# Fitting a minibinder to a DUF3990 protein

The target is a DUF3990 domain-containing protein from Eubacteriales. Its binding site is mostly helical, with one side rich in arginine and lysine and the other mixing small, polar and acidic side chains.

Target sequence: MKNLYHGTIYLFDEINVSEGRGYKDFGKGFYATAIPAHAERIAIRNKHIAERKREHMIKTQHIKLNPIIAYRYNLIFNEQIDGLSVKVFDKADSEWLRFIVSNRKVKTSAHEFDIVIGPTADAETTAIINDYYDELEAQNYSEEICQKVISELKPENLPKQYFFRTEKAIKTLSFDTIKRQVIG

Starting minibinder, 68 residues: MARKFNLDDFGDDAQEILDFASDVADEALDGDPRDYYLELYELFDGDEDKASAAYQLFLVFHDQRRRQ

This is the structural model for those sequences.
């Protein structure tokens, strides 16, 4: 059993893979982290983004809207995962880079694993990958260009996430005694 | 090199791209501009064409406003 955390702006009482958004490092599904502060940062970022979208939609109206609330969900992961297909990236290498870019291009997932565990791109890493778009595409993600991109990253600083794609994978998760906490 | 773009290719979405680029540039005045690509990416729900266009415009706005 392992404690995991999930940061979000949404209230839910059941963990669900269908509520996830695609165009993400490991695809569409449910993301969790072993680091509470990491989940809290994700929740706050999602709150900020949602507030900006809302504000843009209502530029000239002085309409008071309900506040968007950031939550950290507290989870228990059953590590007995026999019968599940699991991919683990120990580091942000060329295989990892190709994997996350392929998943970012699709609304679903560009793989069939039940669970993916590994580093996820932070803001700077995402910007660097974007800066190299032409070179990556022109070289078809050759080892040479991937290594060049990776040399500009700080891969040791990228936080690890646990990604759950399927309903079988979700069955390994349950809520802790205190299901969720308000962060902001 | 980032994605090439022509703002006219976004049609009615072009104004939203400009607006978010400008709003984020105001937020990022003293910050590292690379910290804001992910915000633009998420504002456009992972649409890399719109996000890259917004980011490139954001960089222009950020440079102009930082100089003032």
């Amino acid at each position: 059993m392992k404690n995991l955390y999930h940061g979000t702006i949404y209230l839910f009482d059941e963990i669900n893979v269908s509520e996830g958004r695609g165009y993400k490092d490991f695809g569409k599904g449910f993301y969790a982290t072993a680091i509470p502060a990491h989940a809290e940062r994700i929740a706050i970022r999602n709150k900020h983004i949602a507030e900006r979208k809302r504000e843009h939609m209502i530029k000239t109206q002085h309409i008071k809207l309900n506040p968007i609330i950031a939550y950290r969900y507290n989870l228990i992961f059953n590590e007995q995962i026999d019968g599940l297909s699991v991919k683990v990236f120990d580091k942000a290498d060329s295989e990892w880079l190709r994997f996350i870019v392929s998943n970012r291009k699709v609304k679903t997932s560009a793989h069939e694993f039940d669970i993916v565990i590994g580093p996820t791109a932070d803001a700077e890493t995402t910007a660097i990958i974007n800066d190299y778009y032409d070179e990556l595409e022109a070289q078809n993600y050759s080892e040479e260009i991937c290594q060049k991109v990776i040399s500009e990253l700080k891969p040791e600083n990228l936080p690890k996430q646990y990604f759950f794609r399927t309903e079988k994978a979700i069955k390994t998760l349950s809520f802790d005694t205190i299901k969720r906490q308000v962060i902001g | 090199m980032a994605r090439k773009f022509n703002l006219d290719d976004f049609g009615d979405d072009a104004q939203e791209i400009l607006d978010f680029a400008s709003d984020v540039a105001d937020e990022a005045l003293d910050g590292d501009p690379r910290d804001y690509y992910l915000e633009l990416y998420e504002l456009f729900d992972g649409d890399e064409d719109k996000a890259s266009a917004a980011y490139q415009l954001f960089l222009v706005f950020h440079d102009q406003r930082r100089r003032q």

All structures and binding effects described here are computed predictions, and none comes from a laboratory measurement.

In the starting model, the binder's first helix lies against target His48, Arg52 and His56, while its second helix stretches from that basic region to target residues 123 to 131. Each variant alters the baseline, meaning the best design so far. Changes are always in the binder, and target residues are labeled as such.

## 1. Arg3 to Trp, Phe20 to Asn

Following Arg3 to Trp and Phe20 to Asn, the binder is predicted to hold the target far less tightly. In the baseline, Arg3 in the opening loop rests on target Tyr133, and Phe20 in helix 1 covers target Arg52 and His56. The variant has no reliably modelled position. A small, polar asparagine is probably a poor substitute for the ring, but either change could be responsible. The starting design remains the baseline.

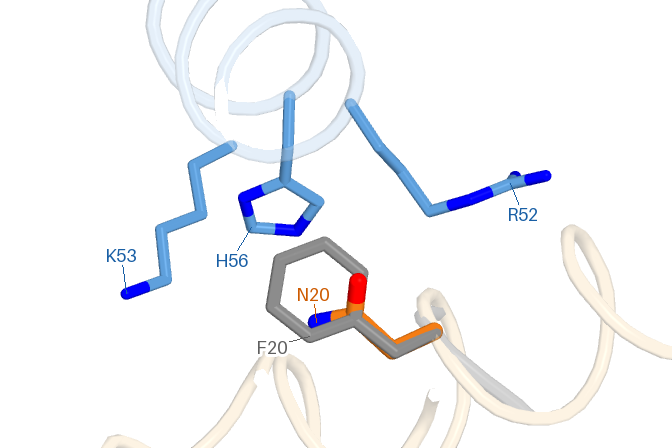
Phe20 to Asn, overlaid on the baseline pose, with the old side chain gray, the new one orange, and target Arg52, Lys53 and His56 blue. These views use one predicted model apiece and draw its polar contacts as dashes; the text goes by what most predictions agree on, which may be fewer bonds.

## 2. Glu48 to Ser, Gln56 to Glu, His62 to Arg

Relative to the baseline, Glu48 to Ser, Gln56 to Glu and His62 to Arg are predicted to favor complex formation. All sit in helix 3. Ser48 gives up a faint contact with target Arg104, Glu56 lands near the like-charged target Asp131, and position 62 stays out of contact, none of which explains the gain.

The opening loop may matter more: Met1 loses its backbone-to-backbone hydrogen bonds with the target, while Arg3 gains a hydrogen bond to target Asn130 and a salt bridge to target Asp134. All three changes carry forward.

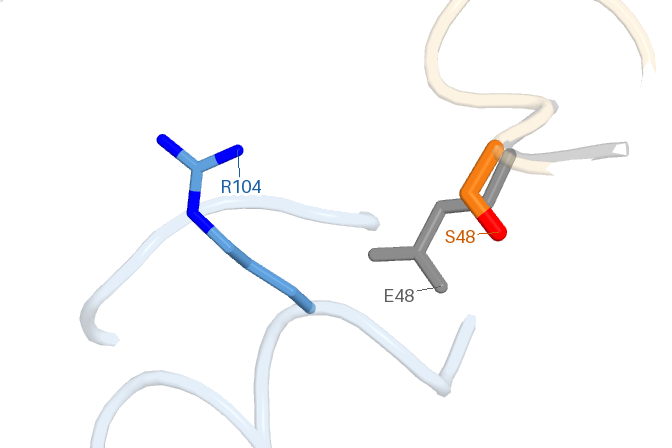
Glu48 to Ser beside target Arg104.

## 3. Leu38 to Glu, Leu59 to Lys

The computed effect of Leu38 to Glu and Leu59 to Lys on binding is favorable. In helix 2, Glu38 keeps leucine's packing against target Arg45 and Ala123, adding a salt bridge to target Arg104 and a hydrogen bond to target Thr126. Nearby, Tyr41 settles against target Tyr23 and Arg104.

Glutamate seems to suit this spot because its carbon stem can pack while its tip finds polar partners. Lys59 in helix 3 only grazes target Asp131, though its share cannot be separated out. Both changes join the baseline.

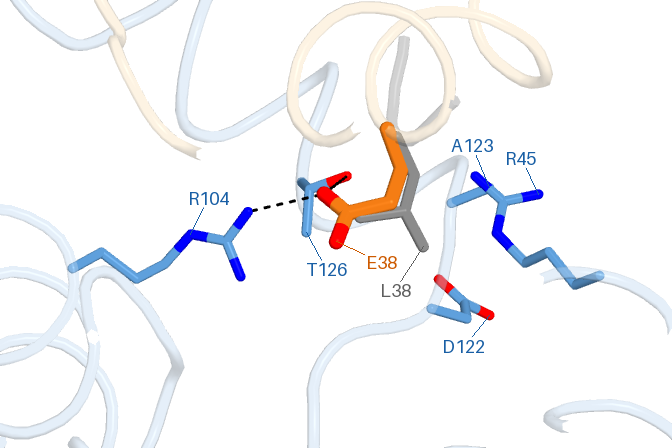
Leu38 to Glu among target Arg45, Arg104, Ala123 and Thr126.

## 4. Arg3 to His, Glu42 to Tyr

What Arg3 to His and Glu42 to Tyr do is sharply reduce predicted binding. Arg3 normally contacts target Asn130, Tyr133 and Asp134, while Glu42 in helix 2 pairs with target Arg21 and leans on target Ile49. The variant's placement is uncertain, but each change removes a charge used in a salt bridge, which could loosen both ends of the interface. Neither is kept.

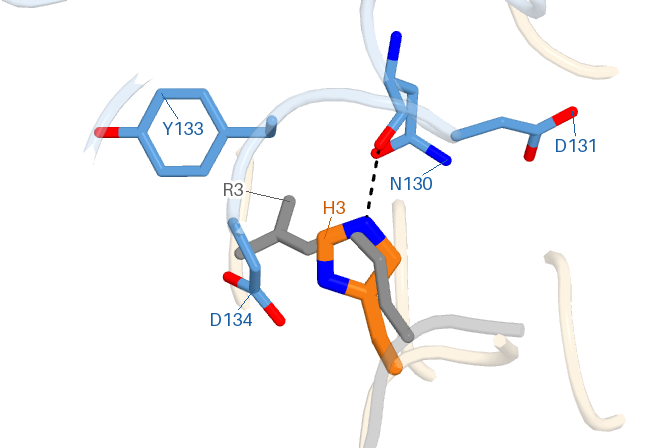
Arg3 to His near target Asn130, Asp131, Tyr133 and Asp134.

## 5. Gly31 to Glu, Arg34 to Gly, Glu39 to Phe

If the binder takes on Gly31 to Glu, Arg34 to Gly and Glu39 to Phe, its engagement with the target is expected to be impaired. Loop position 31 has no lasting contact either way. In helix 2, Gly34 loses arginine's salt bridge to target Glu124 and its packing there and on target Ala127.

Phe39 lies against target His48, Ile49 and Arg52, but forfeits glutamate's hydrogen bond to the histidine and salt bridge to the arginine. The added packing apparently cannot cover these losses, and glycine may also weaken the helix. The baseline stands.

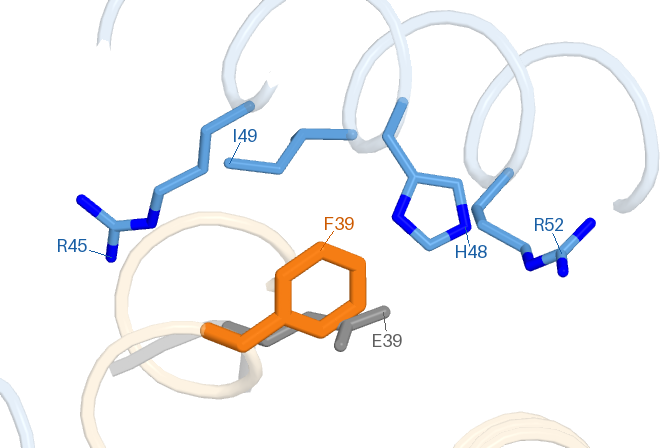
Glu39 to Phe beside target Arg45, His48, Ile49 and Arg52.

## 6. Gly31 to Lys, Asp35 to Leu

After Gly31 to Lys and Asp35 to Leu, the binder is predicted to bind more tightly. Lys31 finds no stable partner on the target. In helix 2, Asp35 only brushes target Ala123, and Leu35 brushes both that residue and target Arg45. Elsewhere, Glu27 gains a hydrogen bond to target His48, and Glu39 gains packing against target Ile49. The benefit may be indirect, perhaps through leucine's preference for helices. Both changes carry forward.

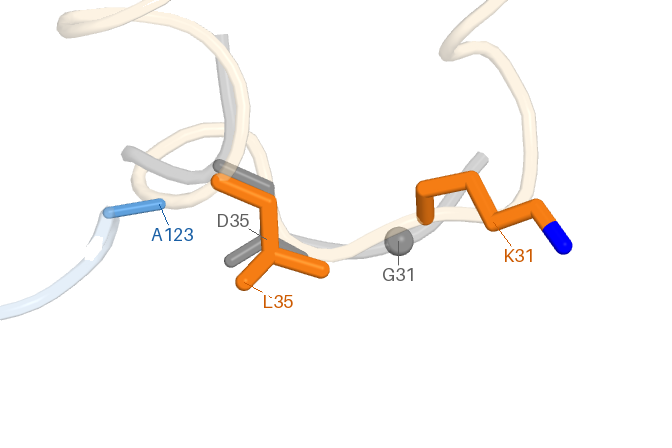
Asp35 to Leu and Gly31 to Lys, with target Ala123.

## 7. Ser22 to Asp

Compared with the baseline, Ser22 to Asp seems to leave modelled complex formation about the same. Neither side chain at this helix 1 position stays in contact with the target. The salt bridge from Arg34 to target Glu124 drops out, suggesting that this pairing alone is not decisive. Ser22 stays.

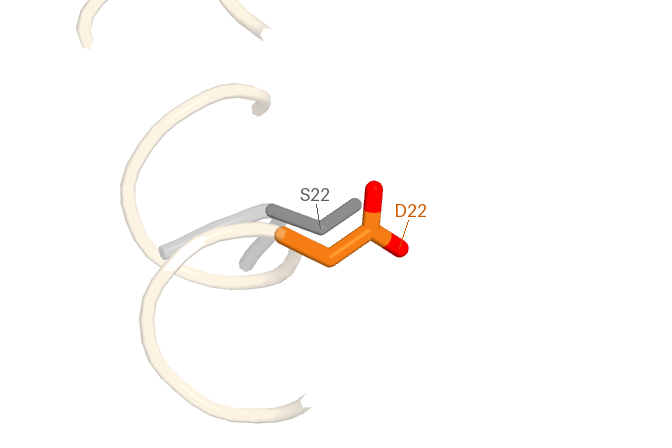
Ser22 to Asp, with no target residue close enough to draw.

## 8. Lys4 to Glu

For Lys4 to Glu, the predicted effect on binding is favorable. Neither residue makes a lasting target contact from the opening loop, so contacts do not explain the result. The reversed charge might influence the shape of the loop or act at longer range. Glu4 enters the baseline.

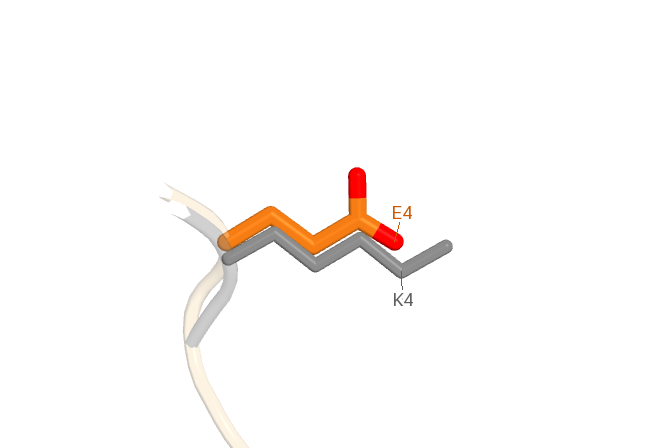
Lys4 to Glu, with no target residue near enough to show.

## 9. Glu27 to Pro, Leu35 to Gln, Leu43 to Val

Basically, Glu27 to Pro, Leu35 to Gln and Leu43 to Val cut predicted binding by a large margin. In the baseline, Glu27 bonds with target His48 and Arg52, Leu35 skims target Ala123, and Leu43 nestles among target Ile49, Arg52 and Lys53. No dependable complex emerges for the variant. Proline could distort helix 1 as well as removing a charge, and valine may be too short to fill leucine's place in helix 2. The changes are dropped.

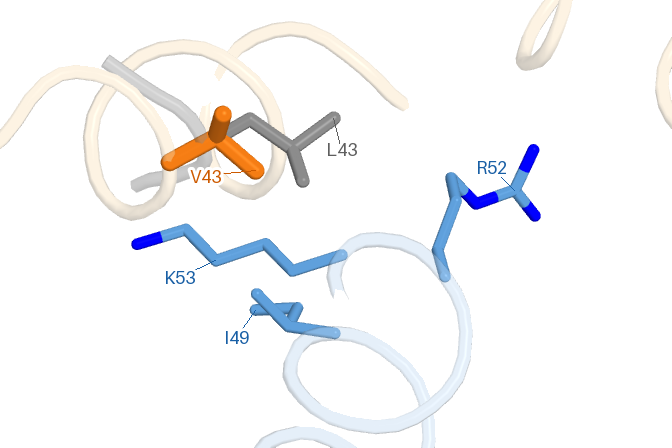
Leu43 to Val beside target Ile49, Arg52 and Lys53.

## 10. Tyr37 to Asp

If the binder adopts Tyr37 to Asp, its engagement is predicted to be severely impaired. Tyr37 extends from helix 2 across target Thr126, Ala127 and Asn130. With this change alone, the binder can no longer be placed with confidence. A short, charged aspartate probably cannot replace the broad surface of the ring. Tyr37 stays.

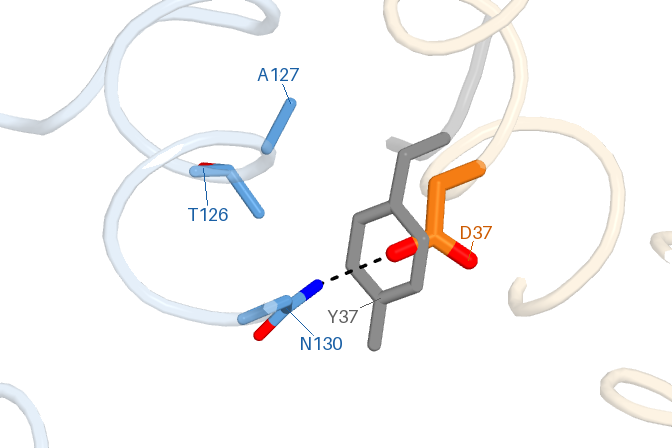
Tyr37 to Asp near target Thr126, Ala127 and Asn130.

## 11. Asp19 to Tyr, Tyr37 to Asp

Following Asp19 to Tyr and Tyr37 to Asp, the binder is expected to bind far less tightly. Tyr19 in helix 1 still touches target His56 but loses aspartate's hydrogen bond to it. Asp37 hydrogen-bonds to target Asn130 without reproducing the ring's packing, and Arg3 loses its hold on target Asn130 and Tyr133. Asp23 gains a salt bridge to target Arg52, though it also approaches the like-charged target Glu55. The new contacts apparently cannot make up for Tyr37, and the baseline holds.

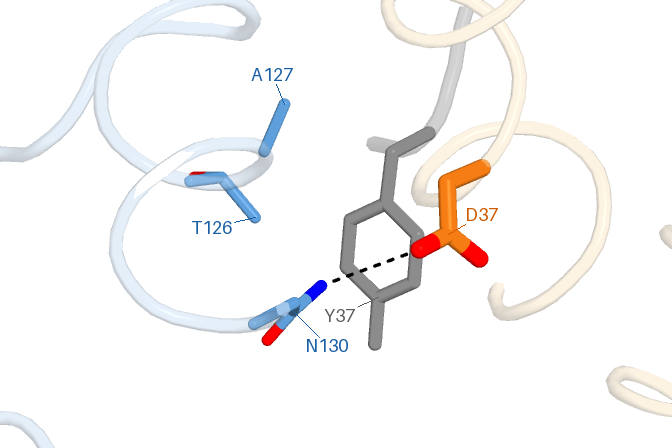
Tyr37 to Asp in this variant, with target Thr126, Ala127 and Asn130.

## 12. Asp23 to Glu, Glu42 to Tyr

Relative to the baseline, Asp23 to Glu and Glu42 to Tyr are computed to disfavor complex formation. Position 23 in helix 1 makes only glancing contacts either way. Tyr42 keeps the packing against target Ile49, and its backbone hydrogen-bonds to target Lys53, but its salt bridge to target Arg21 is gone.

That loss is a plausible cause, even though Asp45 now pairs with target Arg21 and Glu38 with target Arg45. The steeper fall in variant 4 hints that replacing Arg3 had its own cost. Neither change is kept.

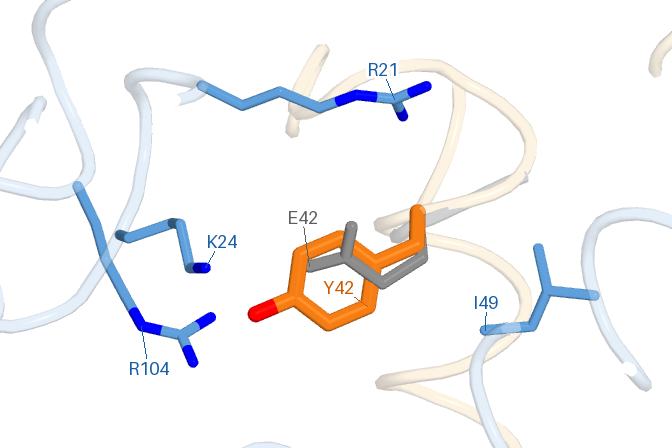
Glu42 to Tyr among target Arg21, Lys24, Ile49 and Arg104.

## 13. Asp23 to Leu, Glu38 to Lys, Glu42 to Arg

The predicted effect of Asp23 to Leu, Glu38 to Lys and Glu42 to Arg is strongly unfavorable. Leu23 gains packing against target Arg52 and Glu55, while Phe20 loses contact with that arginine. Lys38 and Arg42 hydrogen-bond to the backbone of target Ala121 and Tyr23, respectively, but the salt bridges to target Arg104 and Arg21 vanish. Bringing positive charges to an already positive surface is the likeliest problem. The baseline is unchanged.

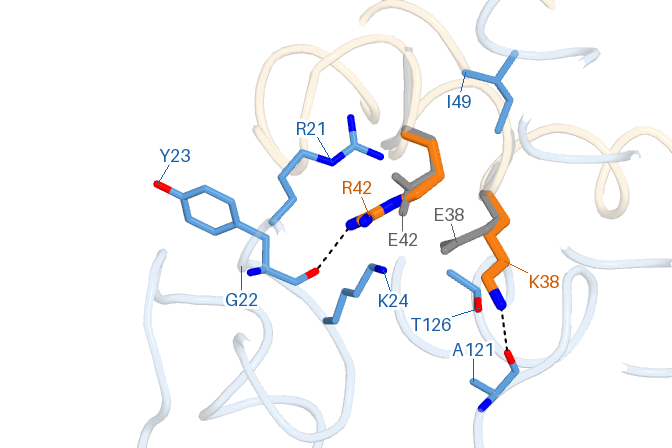
Glu38 to Lys and Glu42 to Arg near target Arg21, Tyr23, Ile49, Ala121 and Thr126.

## 14. Glu27 to Asp, Glu39 to Val

What Glu27 to Asp and Glu39 to Val do is reduce modelled binding. The shorter Asp27 keeps the salt bridge to target Arg52 but loses the hydrogen bond to target His48. Val39 retains none of glutamate's contacts with target His48, Ile49 and Arg52. Together with variant 5, this suggests that the patch rewards both reach and negative charge. Both glutamates stay.

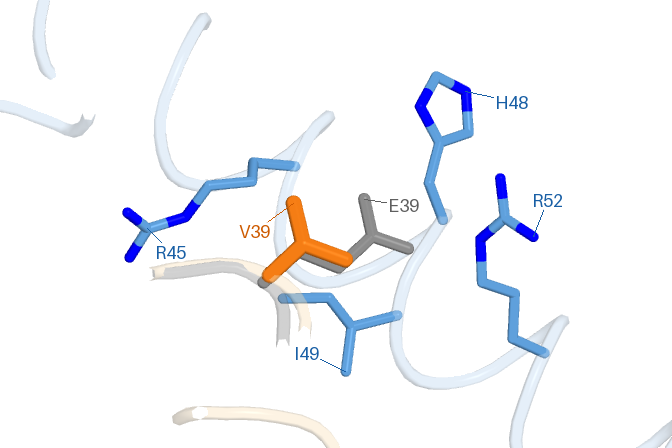
Glu39 to Val beside target Arg45, His48, Ile49 and Arg52.

## 15. Glu27 to Ala, Arg34 to Met, Lys59 to Pro

With Glu27 to Ala, Arg34 to Met and Lys59 to Pro, the binder's engagement is expected to be greatly impaired. The modelled complex is too uncertain to read contacts from. Alanine cannot reproduce Glu27's bonds to target His48 and Arg52, and methionine lacks Arg34's charge for target Glu124. Lys59 merely grazes target Asp131, but proline there could disrupt helix 3. None of the changes carries forward.

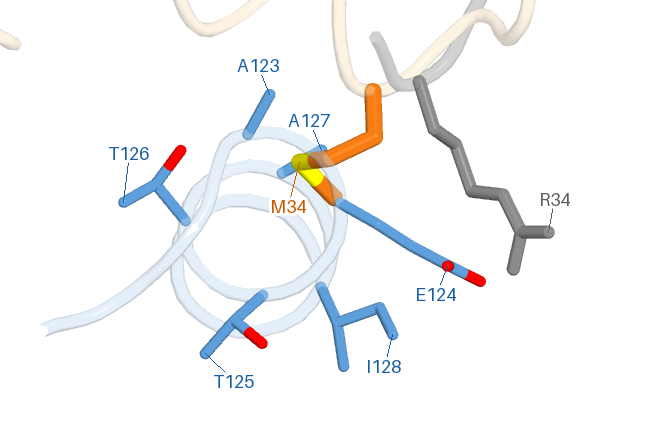
Arg34 to Met, overlaid on the baseline pose, near target Glu124, Ala127 and Ile128.

## 16. Leu43 to Phe, Tyr55 to Trp

After Leu43 to Phe and Tyr55 to Trp, predicted binding is far weaker. Leu43 fits against target Ile49, Arg52 and Lys53, while Tyr55 in helix 3 lightly touches target Ala127, Asn130 and Asp131. Both replacements are bulkier and might crowd the interface or the binder's core, although there is no trustworthy pose to check this against. The baseline stands.

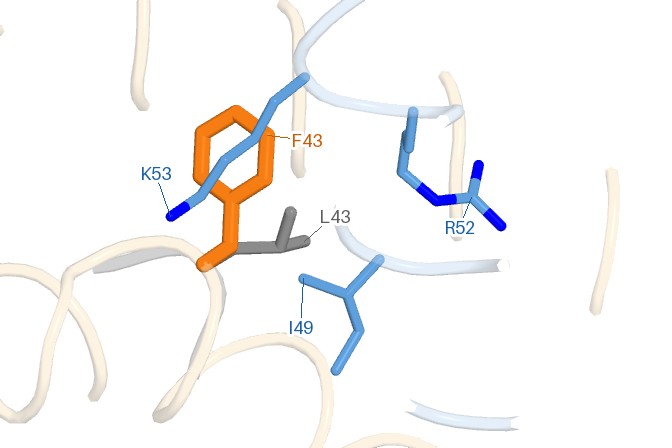
Leu43 to Phe beside target Ile49, Arg52 and Lys53.

## 17. Tyr37 to His

Against the baseline, Tyr37 to His is predicted to strongly disfavor complex formation. His37 still lies against target Thr126, Ala127 and Asn130, and even adds a hydrogen bond to the threonine, so local contacts do not explain the drop. However, Arg3 loses its packing against target Asn130 and Tyr133 and its salt bridge to target Asp134. Arg3 also suffers in variant 11, suggesting that the larger tyrosine helps seat this whole side of the interface. Tyr37 is retained.

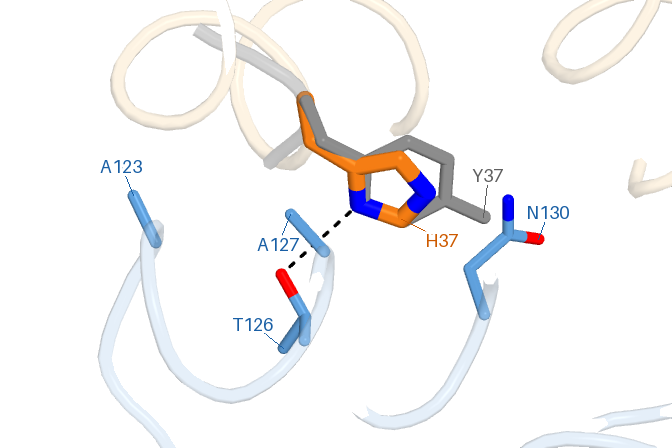
Tyr37 to His among target Ala123, Thr126, Ala127 and Asn130.

## 18. Leu43 to Phe, Asp45 to Asn

The computed effect of Leu43 to Phe and Asp45 to Asn on binding is unfavorable. Phe43 touches target Lys53 and hydrogen-bonds to it through its own backbone, but loses leucine's packing against target Ile49 and Arg52. In the following loop, Asn45 keeps a backbone hydrogen bond to target Arg21 but loses aspartate's salt bridge to target Lys53. Poorer fit and lost charge may both contribute, and neither change is kept.

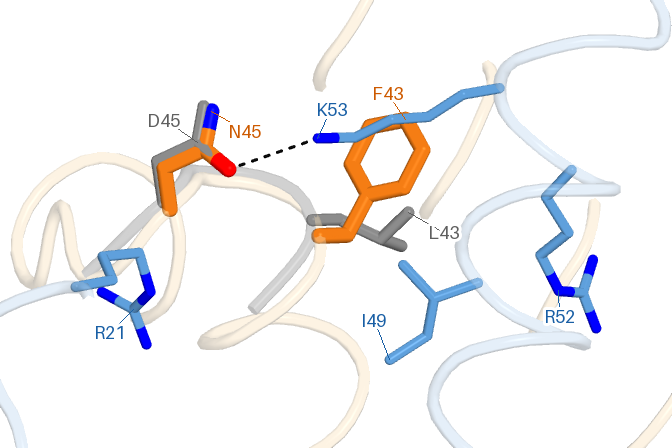
Leu43 to Phe and Asp45 to Asn, with target Arg21, Ile49, Arg52 and Lys53.

## What this target wants from a binder

The best design is variant 8, which has a confidently modelled interface and is predicted to bind far better than the start. It combines Lys4 to Glu with the changes from variants 2, 3 and 6.

Final sequence: MAREFNLDDFGDDAQEILDFASDVADEALDKDPRLYYEELYELFDGDSDKASAAYELFKVFRDQRRRQ

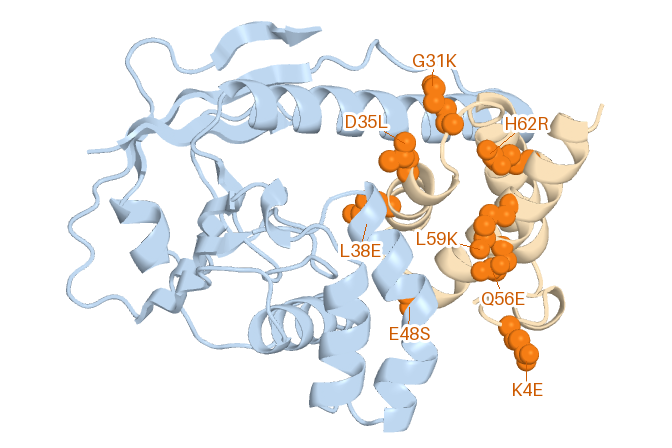
The final complex, with the target pale blue, the binder pale orange, and side chains that differ from the start as orange spheres.

The predictions favor acidic side chains facing the target's basic surface. Glu27 and Glu39 serve target His48 and Arg52, Glu38 reaches target Arg104, Glu42 pairs with target Arg21, and Asp45 with target Lys53. Nonpolar packing accompanies these charges, with Phe20 and Val24 against target Arg52 and a medium-sized Leu43 beside target Ile49. Most of these preferences are inferred from contacts and combined changes.

Across the site, the clearest preference is for tyrosine at position 37, over target Thr126, Ala127 and Asn130, since aspartate or histidine alone sharply lowers predicted binding. Positive side chains suit the acids nearby, with Arg3 meeting target Asp134 and Arg34 meeting target Glu124.

Positions with little or no contact are worth exploring, as Glu4 shows. The predictions argue against removing or reversing the interface's negative charges, shrinking Tyr37, resizing Leu43, or putting proline or glycine into the helices.